Mutating a minibinder against a B3/B4 tRNA-binding domain-containing protein

The surface covered by the binder was rich in arginine, with a helix and several loops that placed hydrophobic side chains among the positive charges. It belonged to a B3/B4 tRNA-binding domain-containing protein from Methanopyri, and the 69-residue minibinder met it mainly through its second, third and fourth strands. All structures and binding effects here were computed rather than measured, and they may be mistaken.

Target sequence: MKVEVHPEVRERDLRFAVVEVEGVDPGADPSDLVERKVAELRERFDLEGLKEDPIVRAYRDYLWDLGIDPTKTRPAGEALLRRALRGSFPRINAVVDCYNLASAEFRVPISCFDRNALVGDVLSIRPAEEGERMVDIAGEEVELDPRFVVVADGEGPISVSPYRDARRTRVVGSTRDVVLVAHGAPGVEGSHLVEALERAVEYLEAGAGASSASSVELI

Starting binder: NDEDEAIAREVVRDRVRPAVENGTVTMTFIDGEYHVIVISPEGFIFFFFIEVKDDGVYTDRISGSAVNN

Structure prediction before any mutation:
């Protein structure tokens, strides 16, 4: 899978990390891993301190810049960490649960795309076109403009960075091979995104059956 | 209170209206937040965790395909 980045994305101080993972099993049971890692997060983090965390703040500021109130729609990494800290970490399927652990730990939004649902061999990270549309995971059609950065395949947007993923490329029970993207925000170091995906691969191997992975690529 | 609960319900409805109207909605109040689980007829699950405070409404949303295929 080749990833192309439009120059304007870098001008907006946005970095991304990407990894391909093979052999995942959404039907696995990562409960022991989830419980152990949630317990570790509860030891490392405190709810009252999260608003002062530099990573949490960077994504909140980025959502504000996009016109999205981060109190009404918390950045995904922060939201997941809050759930771990409050004893309500959600369980969806083994693949989602495993990369959500890494997302919580690093406070980084992570998208996951079923590789067999991707159209073409190229992902583009680029500003959206005026009036461009995507159907998100809830089935809602979203109309976009160039202030938004999208991840797109041969048929168009599959994620509105950093907060919405398309329904058509979602993980389903038959998913076996996936592409993960860690979404940056201004001020978030590229190495932090790489580490988040390296951890996601570790969790997918331990909790969701992953058999191999590419090197994590910083984009 | 009843006003806070109405606010929490509106947040959920504004984001996943078809699932609220045609699916299963469970709301409970635990430790100062509304825990809302919405399951659509298609089997998507949406988790909302909503705090209604004097200075604003704070929401965590997590979603995915909850029903294994």
């Amino acid at each position: 899978m080749k990833v192309e980045v439009h120059p304007e994305v870098r001008e907006r101080d946005l970095r991304f990390a990407v990894v391909e993972v093979e052999g995942v099993d959404p039907g696995a049971d990562p409960s022991d891993l989830v419980e152990r890692k949630v317990a570790e997060l509860r030891e490392r983090f405190d709810l009252e301190g999260l608003k002062e965390d530099p990573i949490v703040r960077a994504y909140r500021d980025y959502l504000w810049d996009l016109g999205i109130d981060p109190t009404k729609t918390r950045p995904a990494g922060e939201a997941l960490l809050r759930r771990a800290l409050r004893g309500s970490f959600p369980r969806i399927n083994a693949v989602v649960d495993c990369y959500n652990l890494a997302s919580a730990e690093f406070r980084v939004p992570i998208s996951c795309f079923d590789r067999n649902a991707l159209v073409g061999d190229v992902l583009s990270i680029r500003p959206a076109e005026e009036g461009e549309r995507m159907v998100d995971i809830a089935g809602e059609e979203v109309e976009l403009d160039p202030r938004f950065v999208v991840v797109a395949d041969g048929e168009g947007p599959i994620s509105v960075s950093p907060y919405r993923d398309a329904r058509r490329t979602r993980v389903v029970g038959s998913t076996r091979d996936v592409v993960l993207v860690a979404h940056g925000a201004p001020g978030v170091e590229g190495s932090h995104l790489v580490e988040a995906l390296e951890r996601a691969v570790e969790y997918l191997e331990a909790g969701a059956g992953a058999s191999s992975a590419s090197s994590v690529e910083l984009i | 209170n009843d006003e806070d609960e109405a606010i929490a319900r509106e947040v959920v409805r504004d984001r996943v209206r078809p699932a609220v109207e045609n699916g299963t909605v469970t709301m409970t109040f635990i430790d100062g937040e509304y825990h809302v689980i919405v399951i659509s007829p298609e089997g998507f699950i949406f988790f909302f965790f909503i705090e209604v405070k004097d200075d604003g409404v704070y929401t965590d949303r997590i979603s995915g395909s909850a029903v294994n295929n």

Each mutant was made from the current lead, the best design up to that point, and compared with it. The starting binder was the first lead.

Mutant 1. Relative to the current lead, threonine 59 to histidine made the design a poorer predicted binder. The binder's Thr59, on strand 4, had only grazed the target loop running from Thr71 to Arg74. With histidine there, the binder could not be placed reliably on the target. A bulkier ring may have fitted badly against the loop, and losing a beta-branched residue may have made the strand less stable.

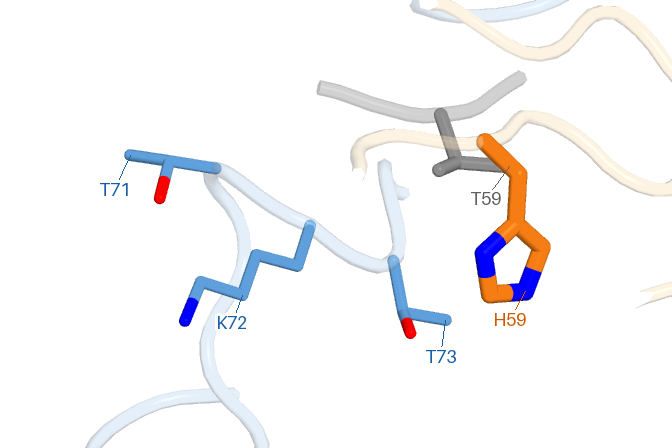
Threonine 59 to histidine beside the target's Thr71, Lys72 and Thr73, with the old side chain in gray, the new one in orange and target residues in blue. Each close-up shows one of several predicted models, with close polar atoms joined by dashes; the description keeps to bonds found in a majority of the models.

Mutant 2. Serine 65 to alanine rendered the binder less potent at binding the target, by prediction. Ser65, further along strand 4, had been in marginal contact with the target's Ile92, Asn93, Arg170 and Val171. The mutant had no dependable binding geometry. Alanine lacks only the hydroxyl, so that group may have been useful near these residues, although such light contacts did not establish why.

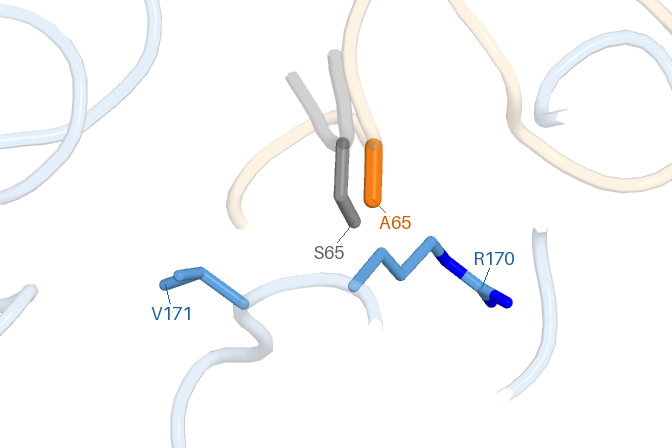
Serine 65 to alanine, shown with the target's Arg170 and Val171.

Mutant 3. There was reason to expect that glutamate 51 to aspartate would weaken binding. From strand 3, the binder's Glu51 had formed salt bridges with the target's Arg74 and Arg86, whereas the placement of the mutant was uncertain. Aspartate keeps the charge but is one methylene shorter, which suggested that the acid needed length to reach the arginines.

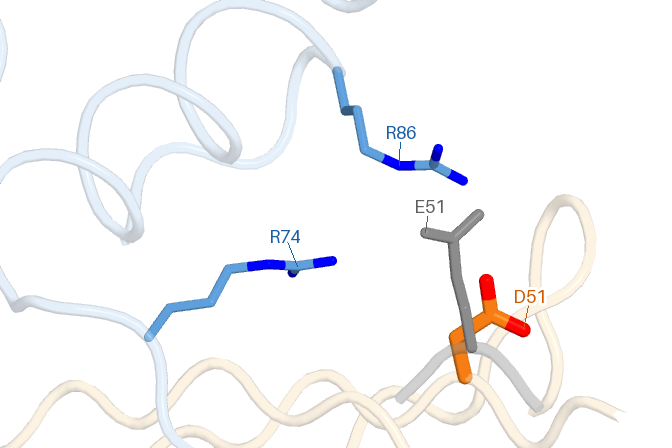
Glutamate 51 to aspartate, shown with the target's Arg74 and Arg86.

Mutant 4. According to the prediction, phenylalanine 49 to tryptophan made the binder worse at holding the target. Phe49, on strand 3, had rested against the target's Arg83 and Ser88, but the larger indole lay against Arg74 and Arg86 instead. The binder's Phe47 gained a backbone hydrogen bond to Arg83. However, its Asp31 lost a backbone hydrogen bond to Arg86, and its Glu33 lost both the salt bridge to Arg83 and the packing against Arg86. The extra bulk appeared to disturb the polar network around these arginines.

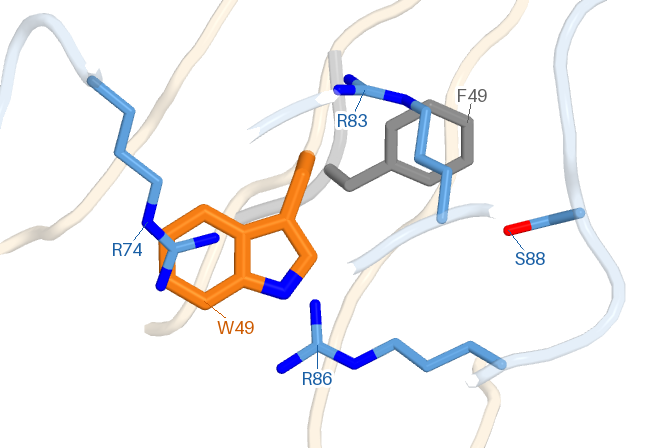
Phenylalanine 49 to tryptophan, shown with the target's Arg74, Arg83, Arg86 and Ser88.

Mutant 5. Tyrosine 58 to methionine was assessed, and the modelled binder underperformed the current lead. Tyr58, on strand 4, had leaned on the target's Thr71, while methionine turned to Arg74. The binder's Glu51 lost its salt bridge to that arginine, and a new hydrogen bond from its Ser65 to the backbone of the target's Val171 evidently did not compensate. The rigid ring may have suited this loop better than a flexible chain did.

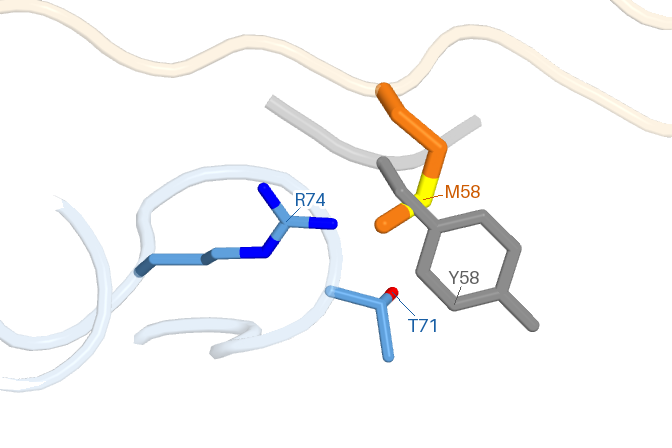
Tyrosine 58 to methionine, shown with the target's Thr71 and Arg74.

Mutant 6. Grafting glutamate 33 to histidine onto the current lead greatly loosened its predicted grip. Glu33, on strand 2, had bridged to Arg83 and Arg86 on the target helix and also packed against Arg86. No trustworthy complex emerged for the mutant. Histidine is shorter and mostly neutral, so the loss of a carboxylate serving both arginines was the likely cause.

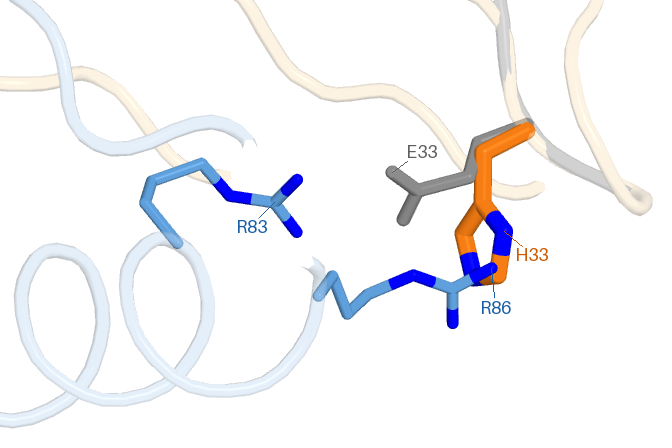
Glutamate 33 to histidine, with the mutant laid onto the earlier design's pose beside the target's Arg83 and Arg86.

Mutant 7. Compared with the current lead, aspartate 60 to glutamate gave a poorer binder in the model. Asp60, on strand 4, had packed against the target's Arg74 and Ala79 and formed salt bridges with Arg74 and Arg83. Glutamate kept the bridges and the packing on Arg74, but the contact with Ala79 passed to the binder's Ile62. Elsewhere on the binder, Glu33 no longer packed against Arg86, Glu51 lost its bridge to Arg74, and Tyr58 came off Thr71. The longer acid seemed to satisfy its own partners at its neighbors' expense.

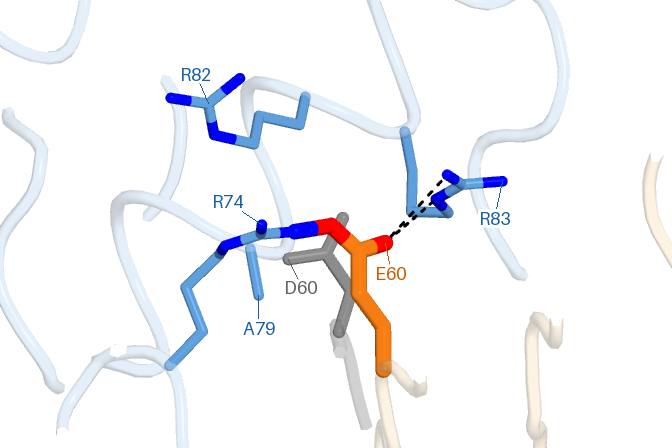
Aspartate 60 to glutamate, shown with the target's Arg74, Ala79, Arg82 and Arg83.

Mutant 8. Phenylalanine 44 to aspartate rendered the binder more potent in the prediction. Phe44, on strand 3, had lain against the target's Arg167 and Arg170, and aspartate formed salt bridges with both. An aromatic ring can stack on arginine, but these loop residues were apparently better served by an opposite charge. The mutant became the current lead.

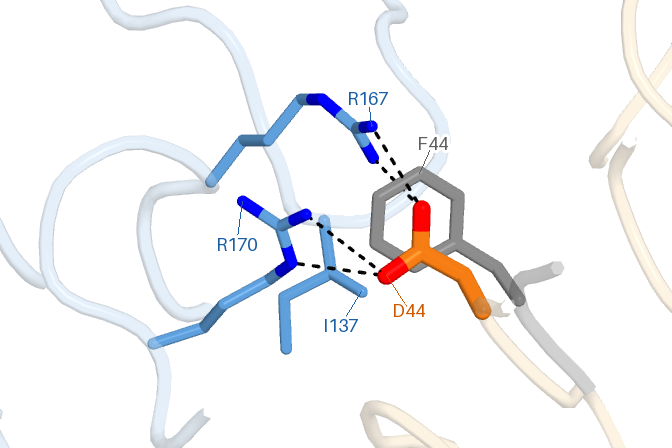
Phenylalanine 44 to aspartate, shown with the target's Ile137, Arg167 and Arg170.

Mutant 9. Threonine 59 to valine was expected to strengthen binding. In the lead, the binder's Thr59 had only brushed the target's Lys72, Thr73 and Arg74. Valine packed against Lys72, and its backbone made hydrogen bonds with the backbones of Thr71 and Arg74. The binder's Phe49 also regained a contact with Ser88 that had lapsed in the lead. Valine keeps the branched shape of threonine, unlike the histidine tried earlier, and swaps the hydroxyl for a methyl. This probably let strand 4 settle closer to the loop. The mutation was carried forward with Asp44.

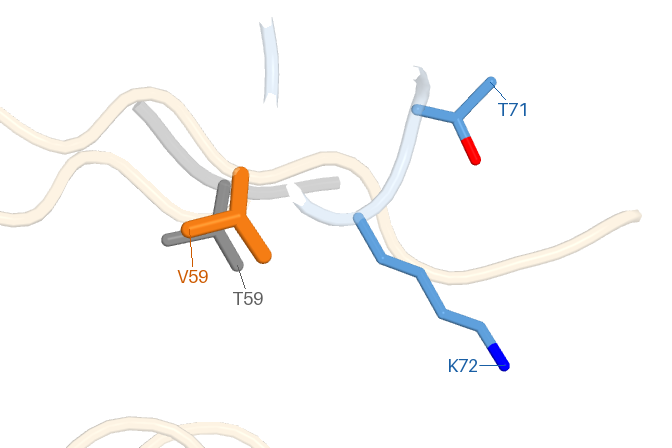
Threonine 59 to valine, shown with the target's Thr71 and Lys72.

Mutant 10. By the prediction, phenylalanine 49 to tyrosine left the binder worse at holding the target. The ring still lay against the target's Arg83, but packing against Ser88 gave way to a hydrogen bond with that residue's backbone. The new bond may not have repaid the cost of taking a hydroxyl out of water. As with tryptophan, a larger and more polar ring fared worse than phenylalanine.

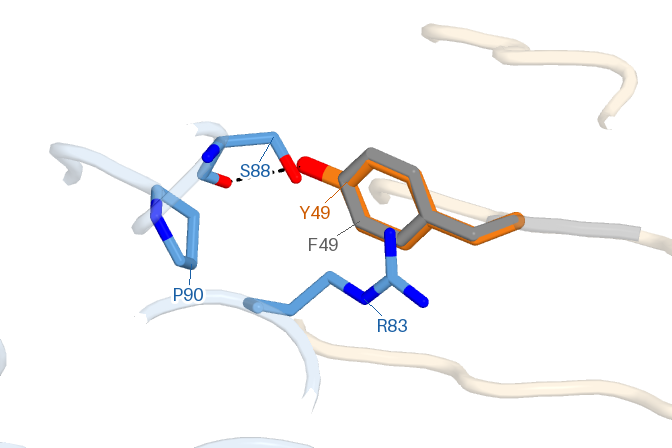
Phenylalanine 49 to tyrosine, shown with the target's Arg83, Ser88 and Pro90.

Mutant 11. When glutamate 51 to isoleucine was assessed, the binder fell far short of the current lead in predicted binding. In this lead, Glu51 had only skimmed the target's Arg74 and Arg86, and isoleucine made no lasting contact at all. The binder's Phe49 lost its packing against Ser88, and its Val59 lost the backbone hydrogen bond to Arg74. Together with the aspartate result, this suggested that a long acid helped position the binder even without firm salt bridges.

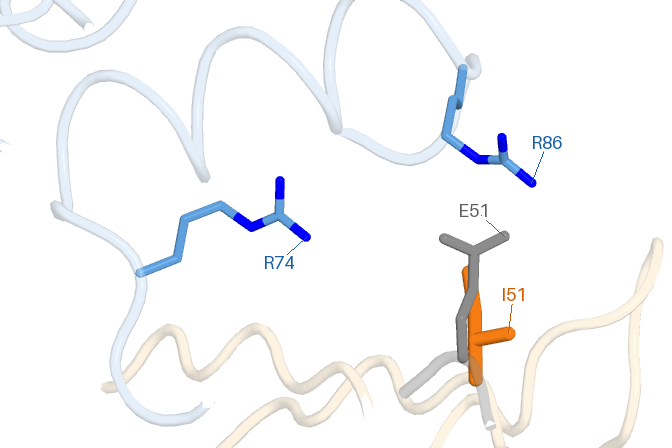
Glutamate 51 to isoleucine, shown with the target's Arg74 and Arg86.

Mutant 12. Introducing aspartate 60 to lysine into the current lead sharply loosened its computed grip. Asp60 had sat against the target's Ala79 and paired with Arg74 and Arg83, and without it the binder found no convincing position. Lysine presumably brought repulsion from these arginines, along with added length at a site where even glutamate had done worse.

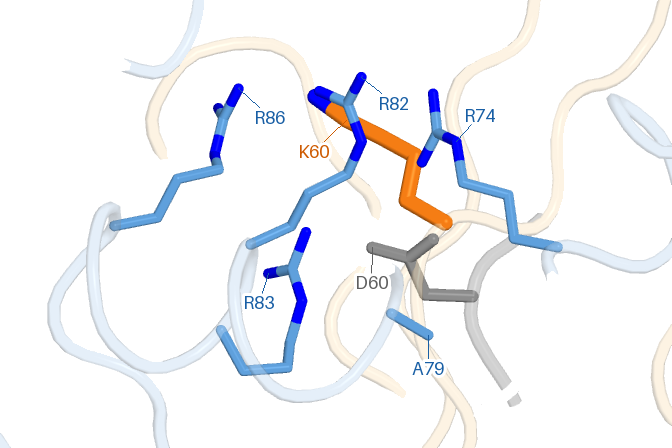
Aspartate 60 to lysine, with the mutant laid onto the earlier design's pose beside the target's Arg74, Ala79, Arg82, Arg83 and Arg86.

Mutant 13. Relative to the current lead, glutamate 10 to alanine gave a roughly equivalent predicted binder. Neither side chain, on the binder's first helix, made persistent contact with the target, which probably explained the tolerance. The binder's Ile62 lost its packing against the target's Arg83 at no evident cost. The lead kept Glu10.

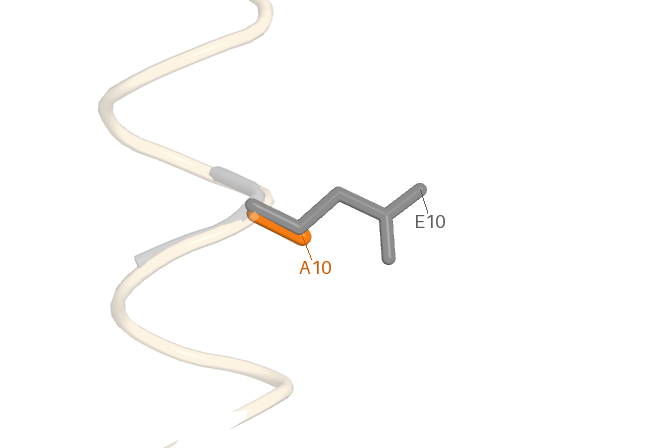
Glutamate 10 to alanine, with no target residue close enough to be drawn.

Mutant 14. Phenylalanine 49 to methionine rendered the binder far less potent, as modelled. Phe49 had packed against the target's Arg83 and Ser88, while the mutant could not be positioned with any certainty. Methionine is hydrophobic but offers no flat face to an arginine. Since tryptophan and tyrosine had cost less, the site seemed to need an aromatic ring and to fit phenylalanine best.

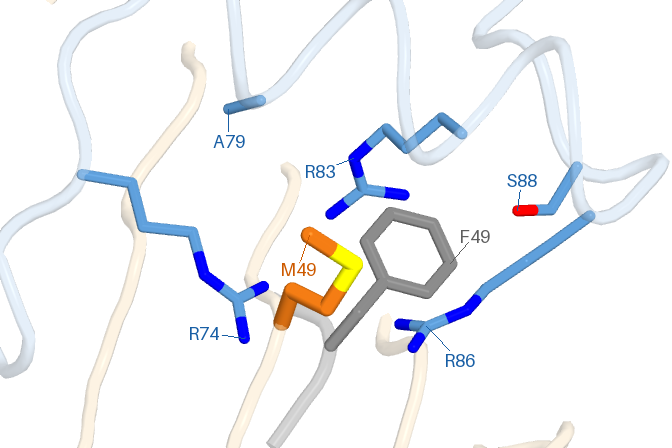
Phenylalanine 49 to methionine, shown with the target's Arg74, Ala79, Arg83, Arg86 and Ser88.

Mutant 15. There was reason to expect stronger binding from arginine 61 to histidine. Neither residue, on strand 4, held a stable contact with the target, and the binder's Ile62 lost its packing against the target's Arg83, so the contacts did not explain the gain. In the starting complex, Arg61 had been close to the target's Arg164, and removing a positive charge may have eased repulsion. The mutant became the current lead.

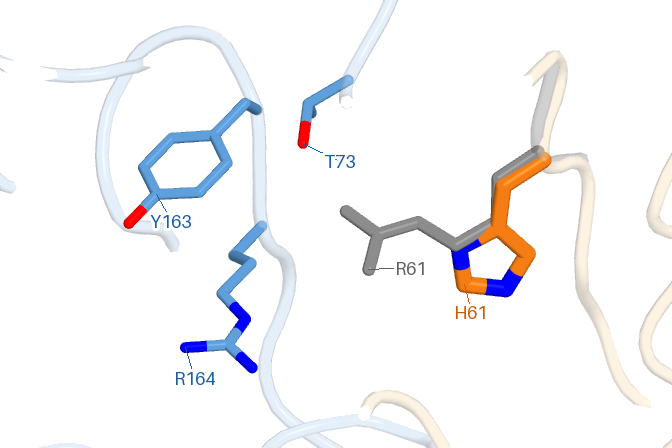
Arginine 61 to histidine, shown with the target's Thr73, Tyr163 and Arg164.

The best design overall combined phenylalanine 44 to aspartate, threonine 59 to valine and arginine 61 to histidine. It was predicted to bind far better than the starting binder, with a confidently modelled interface.

Final binder: NDEDEAIAREVVRDRVRPAVENGTVTMTFIDGEYHVIVISPEGDIFFFFIEVKDDGVYVDHISGSAVNN

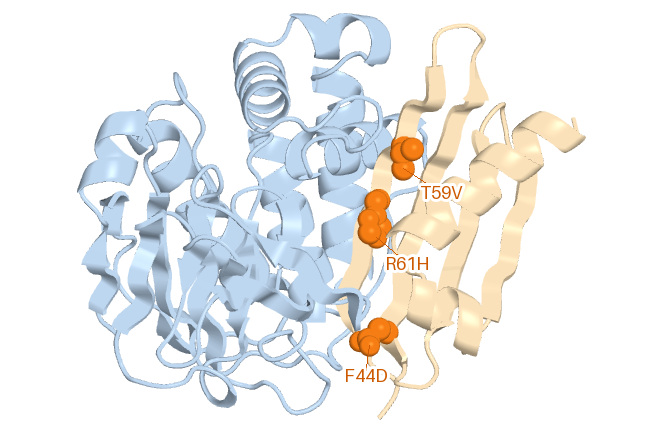
The whole final complex, with the target in pale blue, the binder in pale orange and the side chains that differ from the start as orange spheres.

The predictions favored a binder that met the target's arginines with acids of suitable length. On the binder, these were Glu33 for Arg83 and Arg86, Asp44 for Arg167 and Arg170, Glu51 near Arg86, and Asp60 for Arg74 and Arg83. They also favored a plain phenyl ring at binder position 49, Tyr58 against the target's Thr71, a small, branched, nonpolar residue at 59 for backbone pairing with the adjacent loop, and serine over alanine at 65. The binder's Phe46, Phe47 and Ile62 covered the target's hydrophobic Ile137, Ala138, Pro90, Ile92 and Leu80, although those binder positions were never varied. The models argued against positive charge at binder position 60 and, less directly, at 61. They also disfavored removing the acid at 33 or 51, shortening it at 51, lengthening it at 60, and putting a larger ring or a flexible chain at 49.